# Changing an antibody Fv against a cupin

The target is a cupin, a member of a protein family known for its small β-barrel fold.

Target sequence: MHTEQPIDLVTKASLLHDYWSPRVLAEVNDYQVKIARMKGEFVWHRHEHTDELFLLLEGQLDMEIRDEAGDITTTTLWPGQLFVVGKNIEHRPVVPTEAVAIIIEPRGVVNTGDADSDLRAKNDVWL

Starting Fv: VH: QVQLQESGAEVMKPGASVKISCKATGYTDTIIYIEWMKQRPGGGLEYIGEININKGKTYYNEKFKGKATFTADTSSNTAYMQLSSLTSEDSAVYYCARKRAFNEYWGQGTTLTVSS VL: DIELTQSPATLSVTPGDSVSLSCRASQSVERGLHWYQQKSHEPPRLLIKYISRSASGIPSRFSGSGSGTDFTLSINSVETEDFGMYFCGQVYTRTLTFGGGTKLEIK

In silico complex, binder last:
Amino acid sequence: MHTEQPIDLVTKASLLHDYWSPRVLAEVNDYQVKIARMKGEFVWHRHEHTDELFLLLEGQLDMEIRDEAGDITTTTLWPGQLFVVGKNIEHRPVVPTEAVAIIIEPRGVVNTGDADSDLRAKNDVWL
Amino acid sequence: QVQLQESGAEVMKPGASVKISCKATGYTDTIIYIEWMKQRPGGGLEYIGEININKGKTYYNEKFKGKATFTADTSSNTAYMQLSSLTSEDSAVYYCARKRAFNEYWGQGTTLTVSS
Amino acid sequence: DIELTQSPATLSVTPGDSVSLSCRASQSVERGLHWYQQKSHEPPRLLIKYISRSASGIPSRFSGSGSGTDFTLSINSVETEDFGMYFCGQVYTRTLTFGGGTKLEIK
Repeated sequence: MHTEQPIDLVTKASLLHDYWSPRVLAEVNDYQVKIARMKGEFVWHRHEHTDELFLLLEGQLDMEIRDEAGDITTTTLWPGQLFVVGKNIEHRPVVPTEAVAIIIEPRGVVNTGDADSDLRAKNDVWL
Repeated sequence: QVQLQESGAEVMKPGASVKISCKATGYTDTIIYIEWMKQRPGGGLEYIGEININKGKTYYNEKFKGKATFTADTSSNTAYMQLSSLTSEDSAVYYCARKRAFNEYWGQGTTLTVSS
Repeated sequence: DIELTQSPATLSVTPGDSVSLSCRASQSVERGLHWYQQKSHEPPRLLIKYISRSASGIPSRFSGSGSGTDFTLSINSVETEDFGMYFCGQVYTRTLTFGGGTKLEIK
């Protein structure tokens, strides 16, 4: 079964009234295509068994990656760019202004991963 | 329709304090950030900082710490900026803005004149 | 802080001319460079975001280009409503900074 109508991402983004609360737009096999509005600093976390794709639609996203020695590198995403955080890689999204991104990952993945945080969003919320 | 409405022009003496307001209407967001900018005559813009109206969280450009103080009234969706110990260097137009992803909104500006 | 230097300070042109305005950053801002228009007694108006993306409702005669530290706003066939001030601003760092402006005036 296909999506009945094209999904307008800018229109869907206008319905996002909270930060760090991903909403599911579509599924492709066992992966979900989610959209989220972001501002500020998320928590350091990792997803042990799953990769996570970020595709920036608007704003600026500074992806901080921490290696096993504790050294931090930062990759900045701009609109139209994507970045994949590999499984078990510790990372923290940082958004100095405001951003909207598409997130692609398997069904069931929770936004805070291994972290215990108040930023944990409800999972599998469709928009 | 999102709109930002600032308070009216002010004429102040050196050493005084002034409080400028910025009322936000037309928002459906649960979190509203308001940014503040300064523009002196013939000059460029300077970013002063921002406030989360809902939670009161602030961020200041280091240059303006001690000069500007942000507060907010969540019930009226109004942000305030107080400028203290005024000098002639504070004479400027002050804008509030909301730089939301995909959309940018600006108030009409508040002119502050500091003269002896 | 990242310093943005605009040139020229003033451009005097006749309607119908095409012009280019320059903005240089003291260090790379990657793609985080916006252009604003400001007319007398009005707030700034966003024209171009992320170097080259037009803001909503902006005429196609405005275009942006550049990368890293060197940026250009181009206006093809200037119209009478285009006269005013033009600023670049960077959004790469948390504390935003702006250029000093270029005044576009009628010759």

The site spans a helical patch around V10 and A13, the L16 to Y19 loop, R37 and K39, and the stretches L57 to Q60, W78 to P79 and P96 to V100.

Binder residues are marked HC (heavy chain) or LC (light chain), and unmarked residues are the target's. Numbering is sequential along each chain. All structures and binding outcomes here are computed, not measured. Each candidate is made from the incumbent, the best design so far, and compared with it.

## HC T30->K / LC V91->Q

Would you expect HC T30->K / LC V91->Q to loosen the binder's hold?

Prediction: Yes, the modelled hold loosens sharply, and the starting design stays. HC T30 hydrogen-bonds to D18 and the backbone of H17, while LC V91 only grazes Q60. Lysine may fit poorly against that loop, but the candidate cannot be placed reliably, so its contacts are unknown.

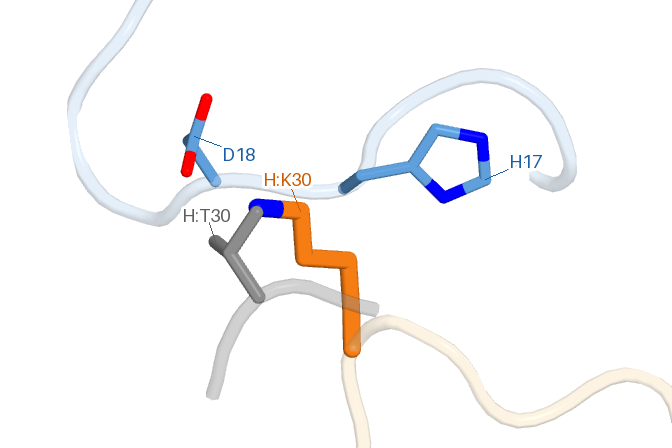
HC T30->K near H17 and D18, overlaid on the incumbent's pose, with the old side chain gray, the new one orange and target residues blue. Throughout, dashed lines are the polar contacts of just the one model drawn; the text goes by what most predictions agree on, which may be fewer bonds.

## HC T28->L / HC R98->K / LC Y50->K

Would you expect HC T28->L / HC R98->K / LC Y50->K to destabilise the complex?

Prediction: Yes, the computed complex is far less stable, with no dependable pose. In the incumbent, HC T28 brushes H17, HC R98 bonds to Y19 and E98, and LC Y50 lies against E58, G59, W78 and P79. Losing the aromatic ring or arginine's branched head could each be costly.

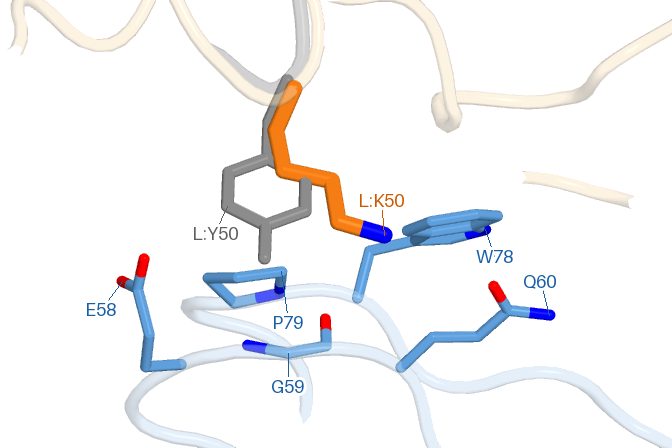
LC Y50->K, overlaid on the incumbent's pose, near E58, G59, W78 and P79.

## HC I31->R / LC E30->D

Does HC I31->R / LC E30->D give better affinity than the incumbent has?

Prediction: No, predicted affinity is much poorer, and the placement is uncertain. HC I31 rests on Y19, and LC E30 hydrogen-bonds to W78. Arginine may crowd Y19, while the shorter aspartate may fall short of W78.

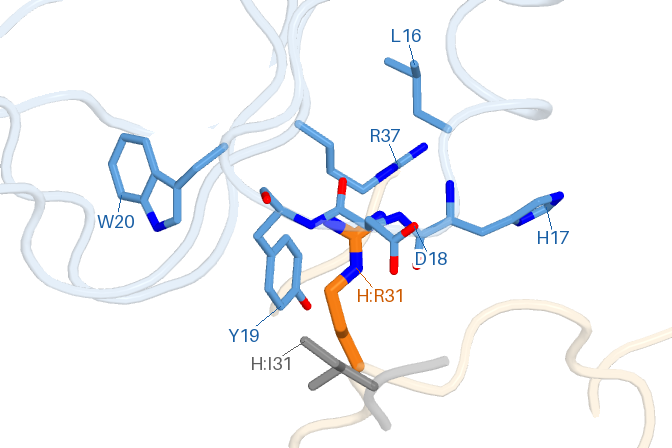
HC I31->R, overlaid on the incumbent's pose, near L16 to W20 and R37.

## HC A101->N / HC F102->H / LC Y92->M

What would you expect from HC A101->N / HC F102->H / LC Y92->M?

Prediction: Expect much weaker binding. HC A101 fits against E58, E98 and A99, HC F102 against V10, L57, E58 and V100, and LC Y92 against W78. The new contacts are unresolved, but polar histidine plausibly suits that largely hydrophobic patch poorly, and methionine offers W78 no ring.

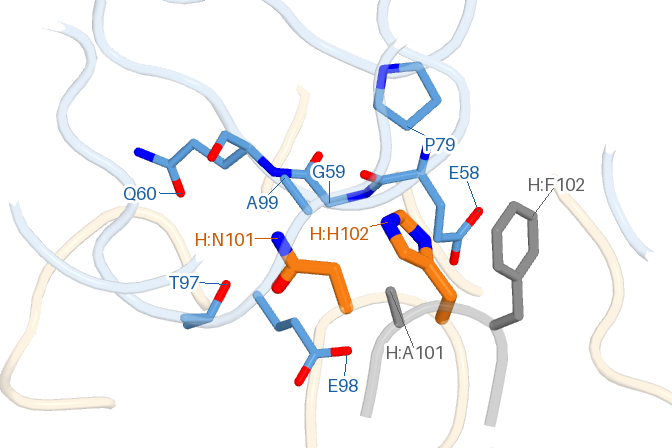
HC A101->N / HC F102->H, overlaid on the incumbent's pose, near E58, E98 and A99.

## LC R31->D / LC Y50->H / LC Y92->R

May I ask whether LC R31->D / LC Y50->H / LC Y92->R is bad news for binding?

Prediction: Yes, it is very bad news for predicted binding. All three original side chains lean on W78. Their replacements probably cover its indole ring less well, though no trustworthy pose emerges to show this.

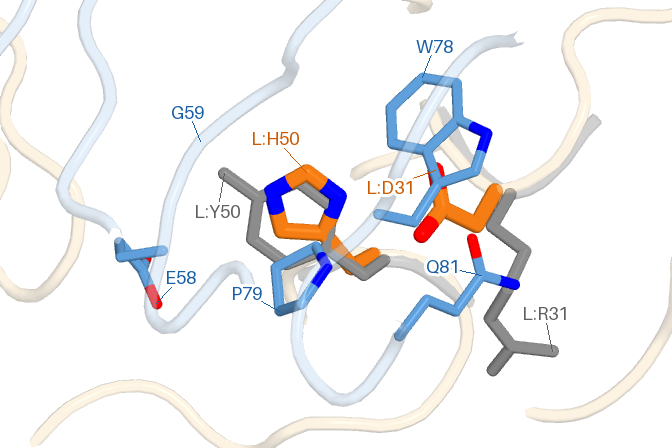
LC R31->D / LC Y50->H, overlaid on the incumbent's pose, near E58, G59, W78 and P79.

## LC R31->K / LC Y92->F

Would LC R31->K / LC Y92->F be worth keeping?

Prediction: Yes, computed binding improves, and this becomes the incumbent. Both positions still contact W78, and LC F92 retains the backbone hydrogen bond to Q60. The tyrosine hydroxyl seems dispensable, but these unchanged contacts do not explain the gain.

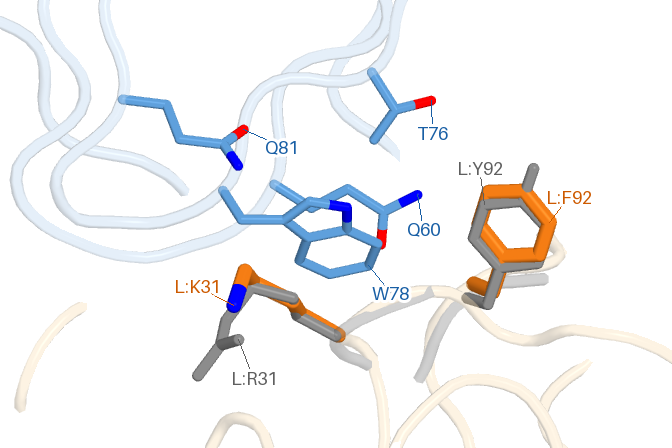
LC R31->K / LC Y92->F near Q60, T76, W78 and Q81.

## HC Y33->F / HC E35->S / LC R94->F

Would you expect HC Y33->F / HC E35->S / LC R94->F to loosen the hold?

Prediction: Yes, the predicted hold is far looser, with no settled pose. HC Y33 lies against Y19 and K39, LC R94 skims P96, and HC E35 has no consistent target contact. The lost hydroxyl or altered support for the binder's loops could matter, but the contacts leave the cause open.

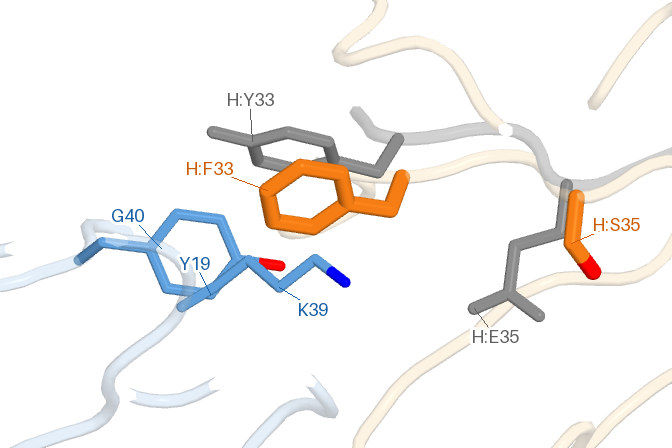
HC Y33->F / HC E35->S, overlaid on the incumbent's pose, near Y19, K39 and G40.

## HC Y33->E / LC E30->G / LC F92->Y

Would HC Y33->E / LC E30->G / LC F92->Y destabilise the complex?

Prediction: Yes, modelled stability falls steeply, and the geometry is uncertain. Glutamate removes the ring beside Y19 and K39, and glycine removes a side chain bonded to W78. These seem likelier causes than restoring LC Y92, which the starting design accommodates.

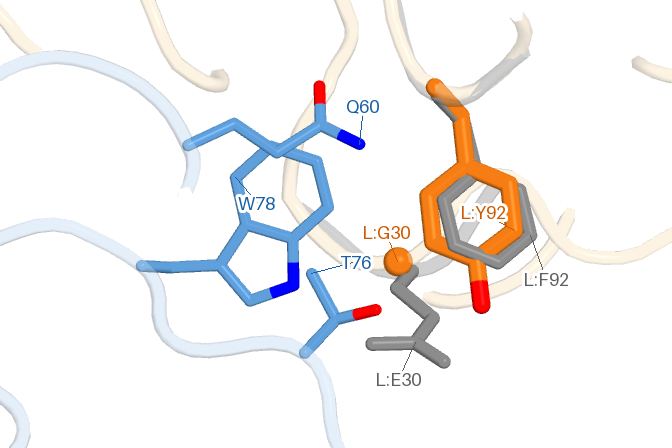
LC E30->G / LC F92->Y, overlaid on the incumbent's pose, near Q60, T76 and W78.

## HC T28->L / HC F102->I

Does HC T28->L / HC F102->I improve on the incumbent's affinity?

Prediction: No, expected affinity is far poorer. In this incumbent, HC T28 hydrogen-bonds to H17, which leucine's side chain cannot do. Isoleucine is hydrophobic but may not span V10, A13, L57 and V100 as HC F102 does. Neither explanation can be checked without a reliable pose.

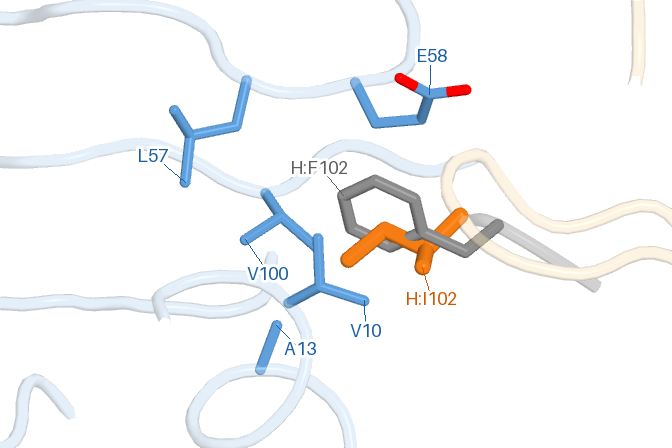
HC F102->I near V10, A13, L57, E58 and V100.

## HC D29->S / HC E50->W

What would you expect if HC D29->S / HC E50->W were applied?

Prediction: Expect far weaker binding, with no clear placement. HC D29 only grazes L16 and H17, whereas HC E50 forms a salt bridge with K39. Swapping that charge for a bulky neutral ring is the more plausible cause.

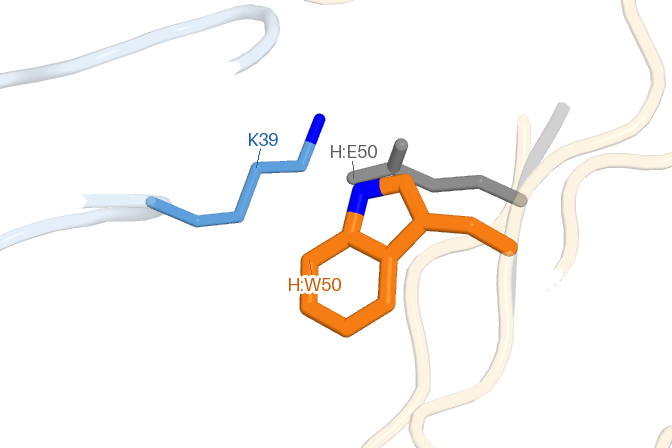
HC E50->W near K39.

## HC F102->W / LC F92->W / LC R94->I

May I ask whether HC F102->W / LC F92->W / LC R94->I is bad news?

Prediction: Yes, modelled binding suffers greatly, and the new contacts cannot be assigned. Tryptophan may be too large where HC F102 meets the patch around L57, or where LC F92 meets W78. LC R94 hardly reaches P96, though losing its charge could also contribute.

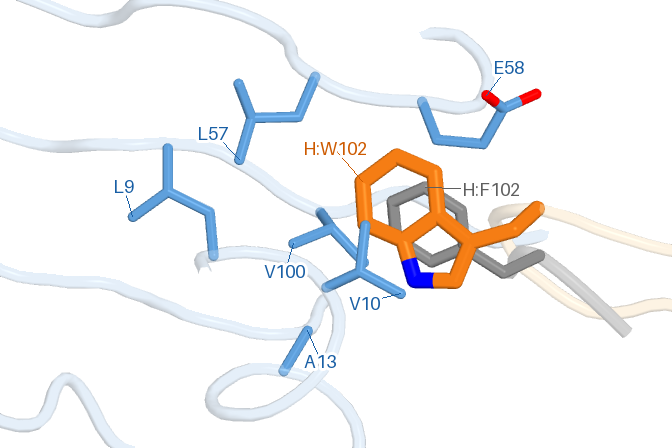
HC F102->W near L9, V10, A13, L57, E58 and V100.

## HC N52->E / HC N103->K / LC E30->Q

If HC N52->E / HC N103->K / LC E30->Q were adopted, would it be worth keeping?

Prediction: Yes, predicted binding improves, and all three changes carry forward. LC Q30 keeps glutamate's hydrogen bond and packing with W78, suggesting that reach matters more than charge. Neither HC position contacts the target steadily, before or after. Elsewhere, HC A101 loses touch with A99 and HC F102 with A13, so the contacts do not account for the improvement.

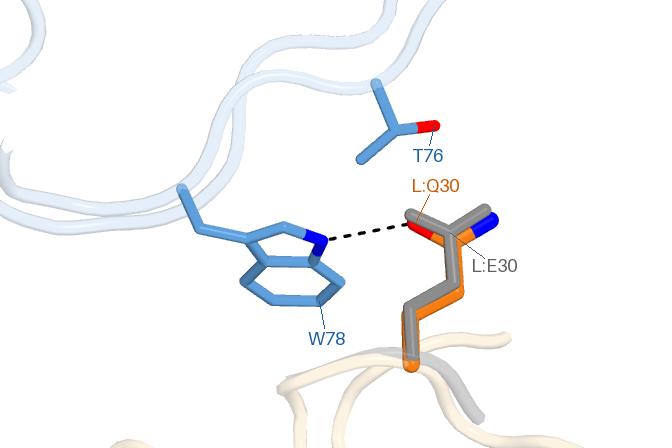
LC E30->Q near T76 and W78.

## HC R100->M / LC G32->S / LC Y50->L

Would you expect HC R100->M / LC G32->S / LC Y50->L to loosen the hold?

Prediction: Yes, the computed hold loosens drastically, leaving the pose in doubt. Methionine removes a positive charge near R37, but probably also HC R100's hydrogen bond to the L16 backbone. Leucine lacks the ring and hydroxyl of LC Y50, which covers W78 and P79 and bonds to the G59 backbone. Serine adds bulk where LC G32 brushes W78.

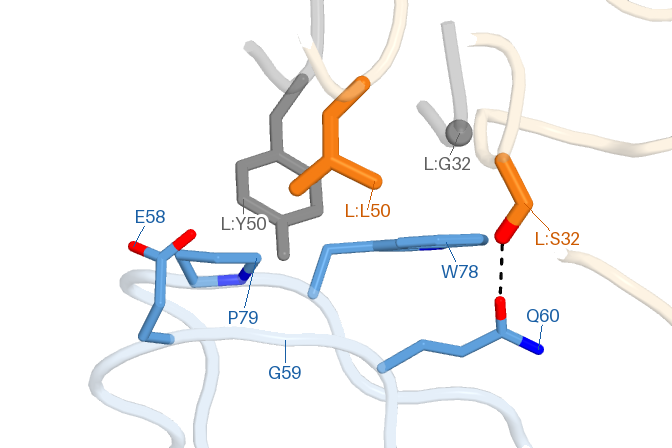
LC G32->S / LC Y50->L near E58, G59, Q60, W78 and P79.

## HC I31->T / LC V91->P

Would you expect HC I31->T / LC V91->P to destabilise the complex?

Prediction: No, the modelled complex is stabilised, and this becomes the incumbent. HC T31 rests on Y19 as isoleucine does. LC P91 lightly touches Q60 and T97, where valine grazes Q60 and W78. LC Y50 gains a hydrogen bond to E58, while HC R98 loses its bond to Y19, LC K49 its packing on E58, and LC R53 its packing on P79. The interface may settle differently, but neither change can be credited alone.

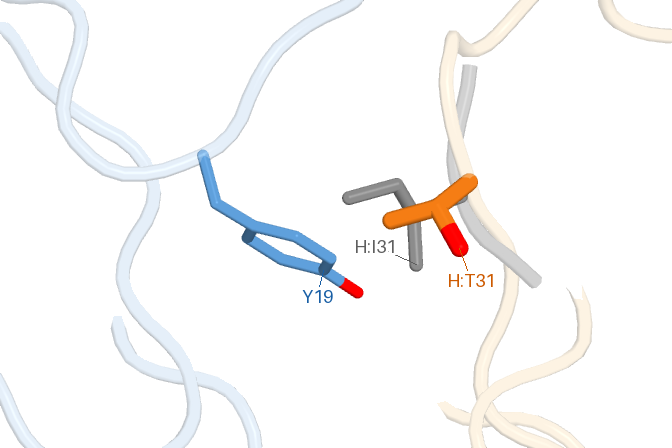
HC I31->T near Y19.

## What does this target want from a binder?

The best design carries HC I31->T / HC N52->E / HC N103->K / LC E30->Q / LC R31->K / LC V91->P / LC Y92->F, and its predicted binding is far better than the starting design's.

Final Fv: VH: QVQLQESGAEVMKPGASVKISCKATGYTDTTIYIEWMKQRPGGGLEYIGEIEINKGKTYYNEKFKGKATFTADTSSNTAYMQLSSLTSEDSAVYYCARKRAFKEYWGQGTTLTVSS VL: DIELTQSPATLSVTPGDSVSLSCRASQSVQKGLHWYQQKSHEPPRLLIKYISRSASGIPSRFSGSGSGTDFTLSINSVETEDFGMYFCGQPFTRTLTFGGGTKLEIK

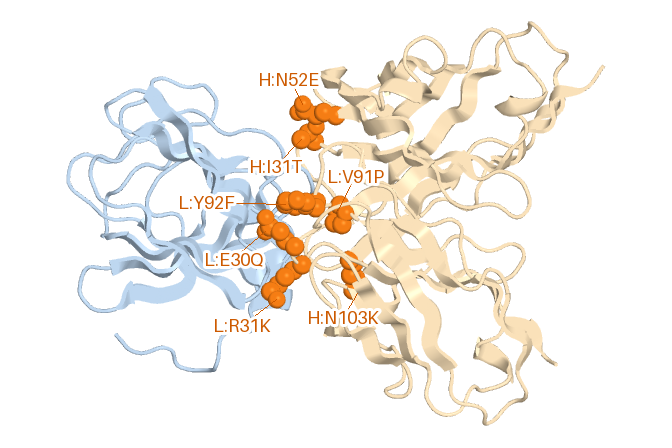
The whole final complex, with the target pale blue, the binder pale orange and side chains that differ from the start as orange spheres.

On the heavy chain, the predictions favor phenylalanine at HC 102 for the hydrophobic patch of V10, A13, L57 and V100, with the small HC A101 beside it. They favor hydrogen bonds to the S14 to D18 stretch from HC T30 and HC R100, a modest uncharged side chain at HC 31 against Y19, tyrosine at HC 33 against Y19 and K39, and an acid at HC 50 opposite K39. In the final model, HC D29 also forms a salt bridge with R37.

On the light chain, they favor surrounding W78 with tyrosine at LC 50, a phenyl ring at LC 92, a long basic side chain at LC 31 and a hydrogen-bonding one of glutamine's length at LC 30. LC K49 supplies a positive partner for E58.

Every candidate combines changes, so these preferences are inferences. The predictions argue against removing or enlarging the contacting rings, shortening LC 30, placing long basic residues at HC 30 or HC 31, and giving up the salt bridge to K39.